Designing a helical minibinder against a nonstructural protein

A protein surface made largely of polar side chains and exposed backbone is already well served by water, and a binder must repay each hydrogen bond it displaces. The site on this target, a nonstructural protein or possibly one domain of it, posed that problem across loops, strands and helices that mixed polar, charged and hydrophobic residues.

The target sequence was: MKNCVFTLYNNLSCRYGDVMSYPTEGFAQKVLSVQLPKMNMDLSEYELCRIGEIDVQTGLIEPCPVKRIPWNSIQPLEQKAE

The starting design, an 80-residue minibinder, was: SAILEAQEQLLALLELALRQPDKEGVEVAAGPAFDALDQVRSMVAAVPGAAEDPEIKRKMSEIYGLKNQLKERVEAVRAQ

Predicted structure:
């Protein structure tokens, strides 16, 4: 029903950039840690930040306080039922 | 050719930032340059086949050379 909304903070420019959504923090972390280096992006220059949720049926976005998700943290890939 | 124009503007921003003589100048000019690099990456990603265009690839290689120099410069001035 809801996905997490993320952005990348660039610590060289000191600006937040692209906005994207994924089912969980762990999914975003896994996908982006693989995909961004393929775009010649150095992960040490970016911080993955969760900034909200999006209702996938309505498109309504609910903001959350910025939460930094370290690239090497252990995170579940799927939302846990319960 | 909007991507190539953006790449030329980005090269100019990177060169300007690298010419700055002191910490304040580097920090003021570097932010816009790194921001423009992220924007060019997004433009390339949004257009199918653009990443494989030889002229776009050549300019990106040039851009990354200057970006690495600027990153080193920024890290050095921030350590002061």
């Amino acid at each position: 029903m809801k996905n997490c909304v993320f952005t990348l903070y660039n610590n060289l420019s000191c600006r937040y950039g692209d906005v994207m959504s994924y089912p969980t923090e762990g999914f975003a972390q896994k996908v982006l840690s693989v995909q961004l280096p393929k775009m010649n992006m150095d992960l040490s220059e970016y911080e993955l930040c969760r900034i909200g949720e999006i209702d996938v049926q309505t498109g309504l976005i609910e903001p959350c306080p910025v939460k930094r998700i370290p690239w090497n943290s252990i995170q579940p890939l799927e939302q846990k039922a319960e | 050719s909007a991507i190539l124009e953006a790449q030329e503007q980005l090269l100019a921003l990177l060169e300007l930032a690298l010419r700055q003589p002191d910490k304040e100048g580097v920090e003021v000019a570097a932010g816009p340059a790194f921001d423009a690099l992220d924007q060019v990456r997004s433009m390339v990603a949004a257009v199918p086949g653009a990443a494989e265009d030889p002229e776009i690839k050549r300019k990106m290689s040039e851009i990354y050379g200057l970006k690495n120099q600027l990153k080193e410069r920024v890290e050095a001035v921030r350590a002061q």

All structures and binding effects described here were computed, not measured. The binder faced the target with its second and third helices. Each mutant was compared with the parent sequence, meaning the best design up to that point.

R41Q changed binder Arg41 in helix 2, which lay against target Met41 and hydrogen-bonded to Tyr46 and the Asn40 backbone. The mutant was predicted to lose affinity and was set aside. Glutamine only grazed these residues and Met39, probably because it lacked the reach to keep arginine's hydrogen bonds.

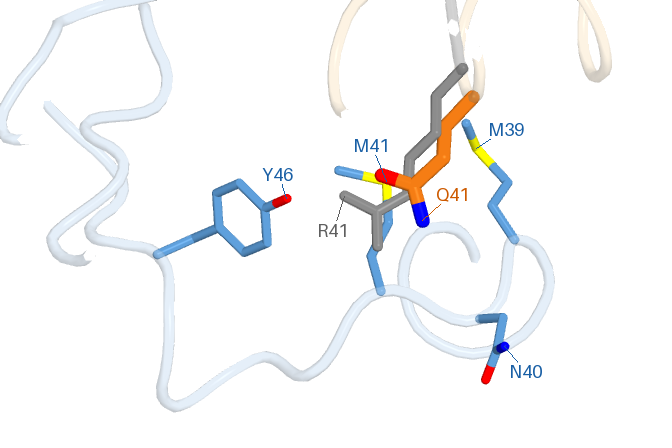
R41Q is shown with the old side chain gray, the new one orange, and target Met39, Asn40, Met41 and Tyr46 blue. Only one of the repeated predictions is pictured each time, with dashes for its possible hydrogen bonds; the discussion ignores those that don't recur across predictions.

A45K and K67G together replaced binder Ala45 in helix 2, which brushed target Met39, and binder Lys67 in helix 3, which formed a salt bridge with target Glu45. Per the model, the pair probably lowered affinity greatly, and it was dropped. No reliable binding arrangement emerged. Glycine cannot form a salt bridge and tends to loosen helices, but either mutation could have been responsible.

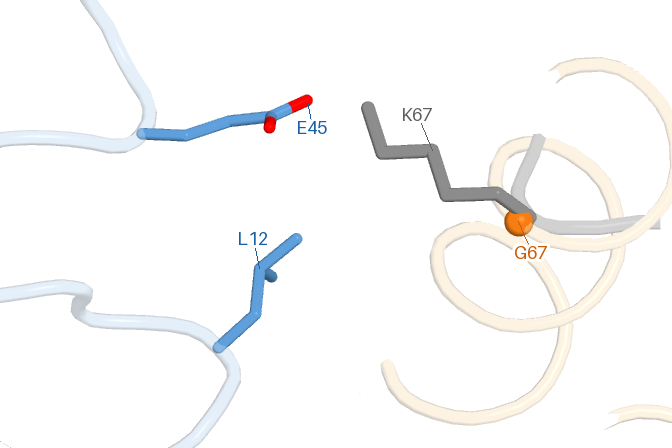
K67G is overlaid on the parent's pose beside target Leu12 and Glu45.

F34E replaced binder Phe34, whose ring projected from helix 2 onto target Leu12 and Ser13. Incorporating it was predicted to reduce affinity, so phenylalanine stayed. The mutant could not be placed with confidence; a carboxylate presumably made a poor partner for leucine's hydrocarbon surface.

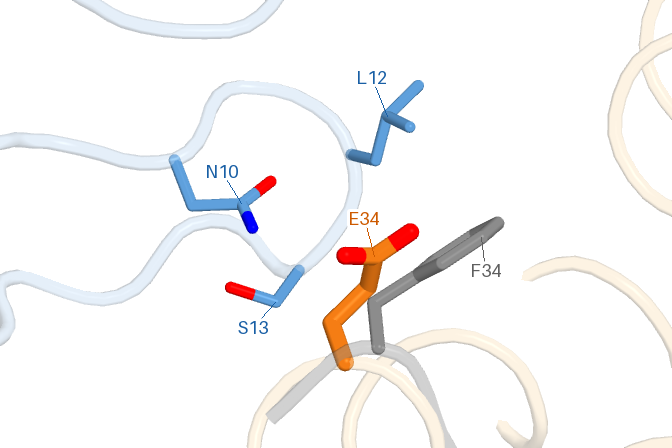
F34E is overlaid on the parent's pose beside target Asn10, Leu12 and Ser13.

G31Y added a ring at binder Gly31 in helix 2, which had only skimmed target Ser13. With it, the modelled binder may well have bound about as before, and it was not kept. Tyrosine rested against target Ser13 and Cys14, so added contact alone was apparently not enough.

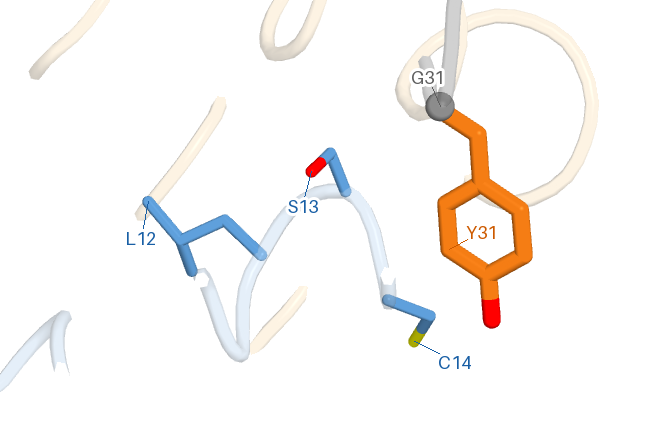
G31Y is shown near target Leu12, Ser13 and Cys14.

K67R and K71R exchanged two helix 3 lysines that both paired with target Glu45; binder Lys71 also paired with target Asp42 and leaned on Leu12. For this mutant, the interface was predicted to bind far worse, and both lysines stayed. Its placement was uncertain. Since charge was conserved, the shape of arginine's broad tip likely mattered at one or both positions.

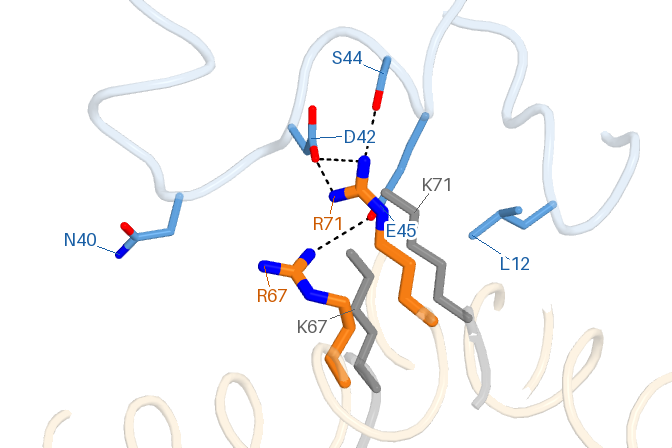
K67R and K71R are shown near target Leu12, Asp42 and Glu45.

D38Y replaced binder Asp38 in helix 2, which hydrogen-bonded to target Asn10 and Tyr46 and nestled against the latter. With D38Y, computed affinity fell sharply, and the parent stood. No dependable complex was found, plausibly because a bulky ring could not fit where the small carboxylate had bridged its partners.

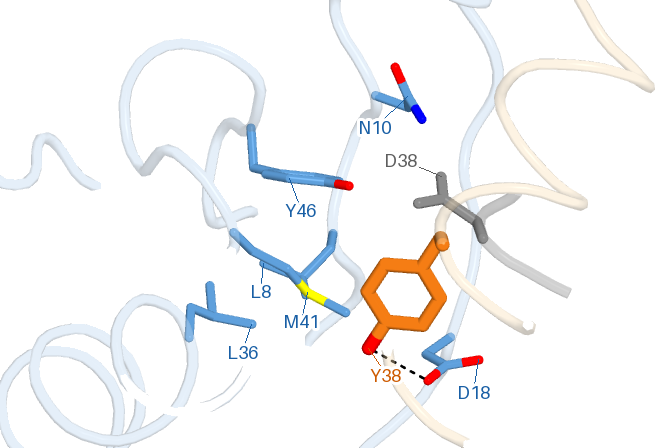
D38Y is shown among target residues including Asn10, Asp18, Met41 and Tyr46.

E75L changed binder Glu75 in helix 3, which had no persistent contact with the target. The mutant was predicted to gain affinity and became the parent sequence. Leucine made no lasting contact either, so contacts did not explain the gain. It may have steadied the helix or eased repulsion from the target's acidic residues.

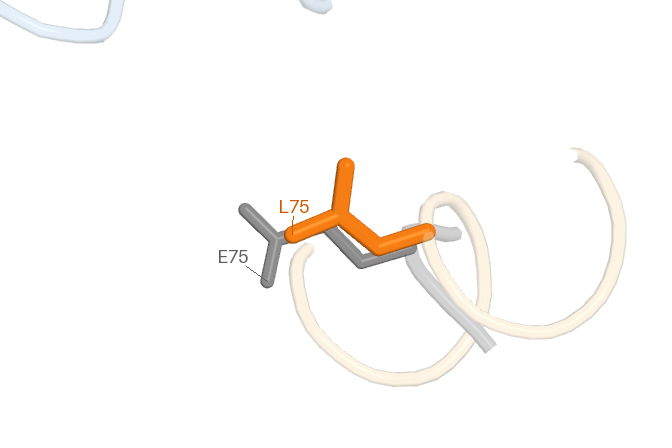
E75L is shown with no target residue close enough to draw.

D38I and R41V put branched hydrocarbons at the two helix 2 positions that hydrogen-bonded to target Tyr46. Per the model, they probably lowered affinity severely, and neither was kept. The binder found no convincing position. Neither new side chain could hydrogen-bond, and both suit helices less well than most hydrocarbons, but their effects could not be separated.

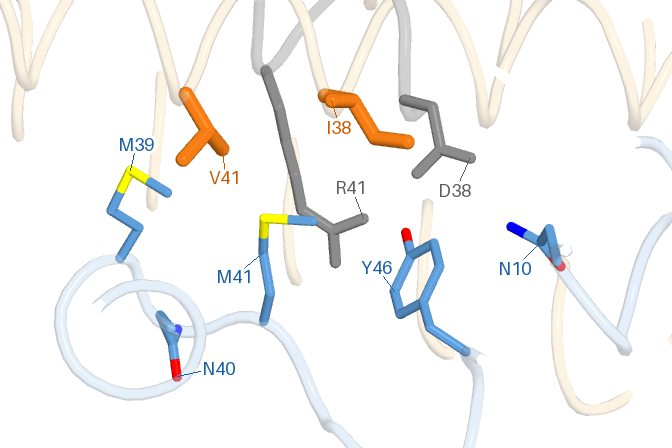
D38I and R41V are shown near target Asn10, Asn40, Met41 and Tyr46.

D38N turned binder Asp38, the partner of target Asn10 and Tyr46, into its amide. Incorporating it was expected to reduce affinity, so aspartate remained. Asparagine kept the hydrogen bond to Tyr46 but lost the packing there and the bond to Asn10. Binder Asp35 also left target Arg15, while binder Arg41 gained a bond to the target's Met39 backbone. The position seemed to need the carboxylate as well as a small size.

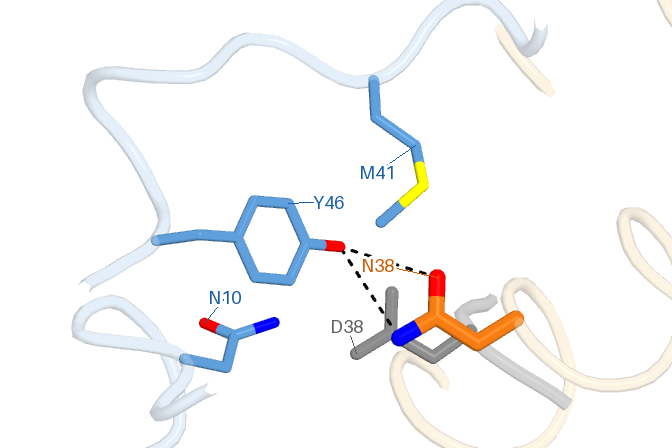
D38N is shown near target Asn10, Met41 and Tyr46.

G31K returned to binder Gly31 and its glancing contact with target Ser13. With it, the modelled binder may well have bound more avidly, and G31K joined E75L in the parent sequence. Lysine lay along target Ser13 and Cys14. Tyrosine had reached the same residues without benefit, so lysine's charge or flexibility perhaps made the difference.

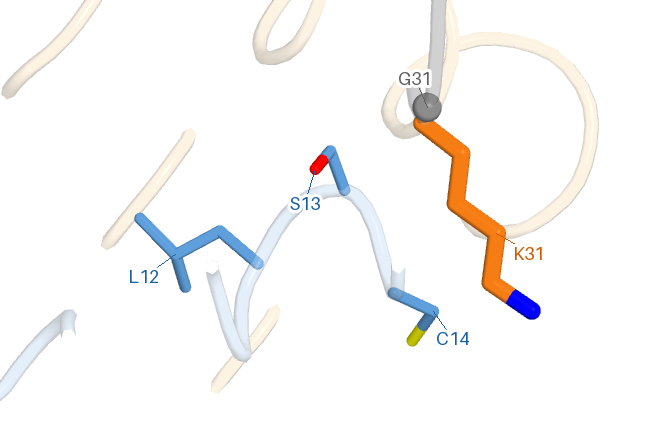
G31K is shown near target Leu12, Ser13 and Cys14.

Q39R altered binder Gln39, a helix 2 residue without a regular partner on the target. For this mutant, the interface was predicted to bind about the same, and the parent was retained. Arginine found no partner either, which probably explained the indifference.

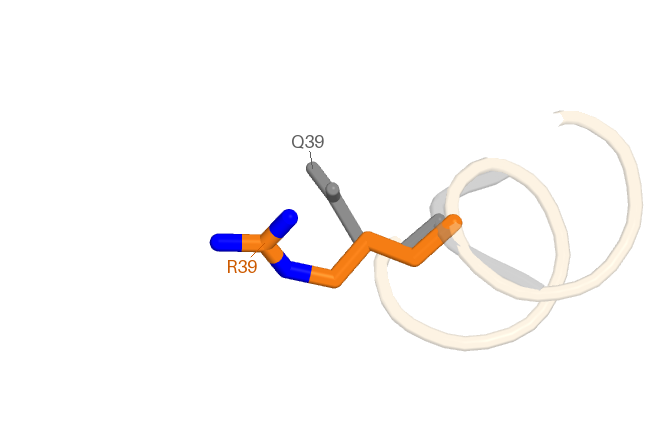
Q39R is shown with no target residue within drawing range.

F34Y and A45V enlarged two helix 2 residues: Phe34, which covered target Leu12 and Ser13, and Ala45, which just reached target Met39. With both, predicted affinity fell steeply, and they were discarded. The binding geometry was unresolved. A buried hydroxyl or a crowded valine could have been costly, but neither was tested alone.

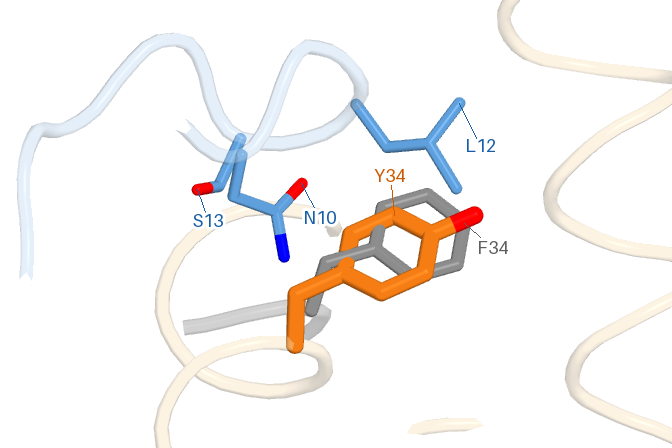
F34Y is shown near target Asn10, Leu12 and Ser13.

L13E, in binder helix 1, was combined with Q39R; neither original residue consistently touched the target. The mutant was predicted to gain affinity, and both mutations entered the parent sequence. Neither new residue held a target contact, and binder Arg41 lost its bond to the target's Asn40 backbone, so the contacts offered no explanation. Because Q39R alone had been neutral, the gain likely came from L13E or from the combination.

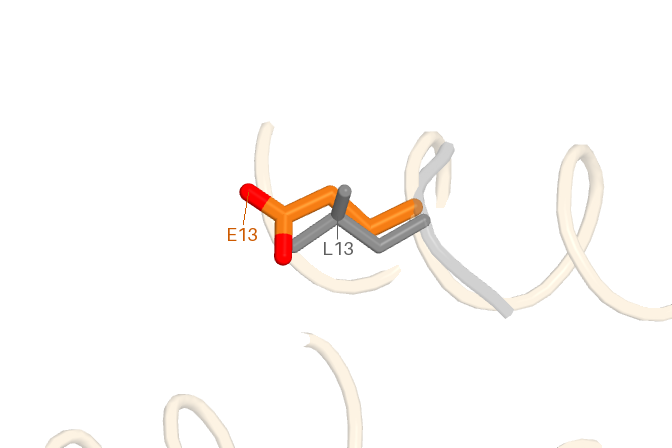
L13E is shown with no target residue near enough to include.

K31L and K71I removed binder Lys31, which lay on target Ser13 and Cys14, and binder Lys71, which touched target Leu12 and paired with Asp42 and Glu45. Per the model, they probably lowered affinity greatly, so both lysines stayed. No trustworthy arrangement resulted. Losing the salt bridges was a plausible cause, although K31L may also have contributed.

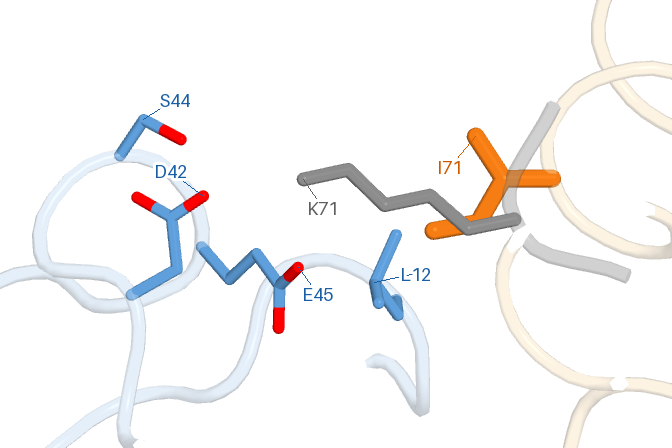
K71I is shown near target Leu12, Asp42, Ser44 and Glu45.

F34M substituted a flexible chain for the binder ring resting on target Leu12 and Ser13. Incorporating it was predicted to reduce affinity drastically, and it was rejected. Methionine still met both residues, and binder Lys71 even gained a hydrogen bond to target Ser44. These contacts did not account for the loss; perhaps the flat, rigid ring fitted more closely.

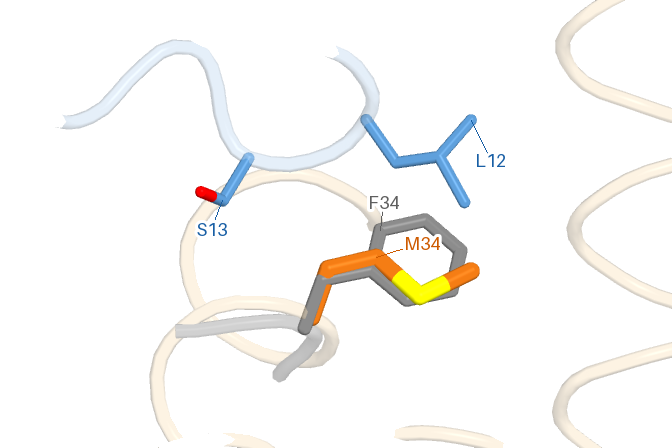
F34M is shown near target Leu12 and Ser13.

K67M removed the charge of binder Lys67, the partner of target Glu45, while keeping a long side chain. With it, the modelled binder may well have bound far less avidly, and the parent stood. Methionine scarcely reached target Asn40, and binder Lys71 lost its salt bridge to target Asp42. Binder Arg41, Ser42 and Tyr64 regained hydrogen bonds to the target's Asn40 backbone, Asp18 and Met39 backbone, respectively, but these apparently could not replace the lost ion pairs.

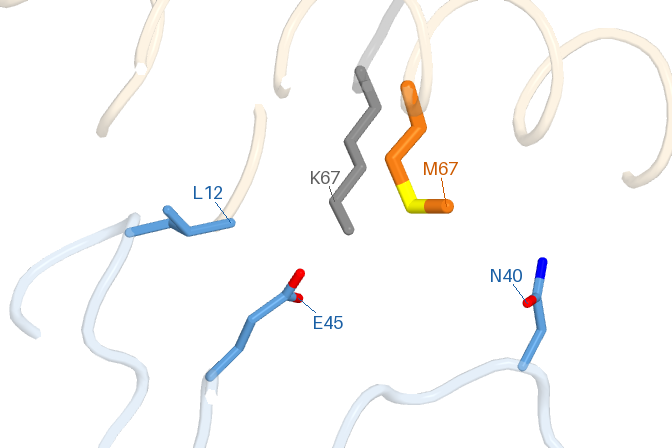
K67M is shown near target Leu12, Asn40 and Glu45.

The best design carried L13E, G31K, Q39R and E75L. It formed a confidently modelled interface and was predicted to bind far better than the starting design.

Its sequence was: SAILEAQEQLLAELELALRQPDKEGVEVAAKPAFDALDRVRSMVAAVPGAAEDPEIKRKMSEIYGLKNQLKERVLAVRAQ

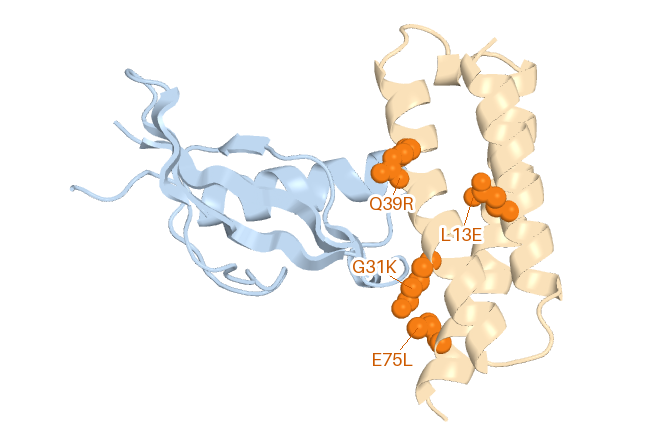
The final complex is shown with the target pale blue, the binder pale orange, and side chains that differ from the start as orange spheres.

The predictions favored keeping the center of the interface intact. On binder helix 2, that meant a phenyl ring at position 34 against target Leu12 and Ser13, a small carboxylate at 38 between target Asn10 and Tyr46, and a long arginine at 41 reaching target Met41 and Tyr46. On helix 3, they favored lysines at 67 and 71 facing the target's acidic Asp42 and Glu45, although position 71 was never changed alone. Binder Asp35, Tyr64 and Arg78 also made contacts but went untested.

Predicted gains came from the edge of the interface and beyond it: lysine at binder position 31, leucine at 75, and glutamate at 13 together with arginine at 39. The predictions disfavored replacing the charged contact residues with hydrophobic ones, and even conservative exchanges in the center, such as aspartate to asparagine, phenylalanine to methionine, or the lysine pair to arginines.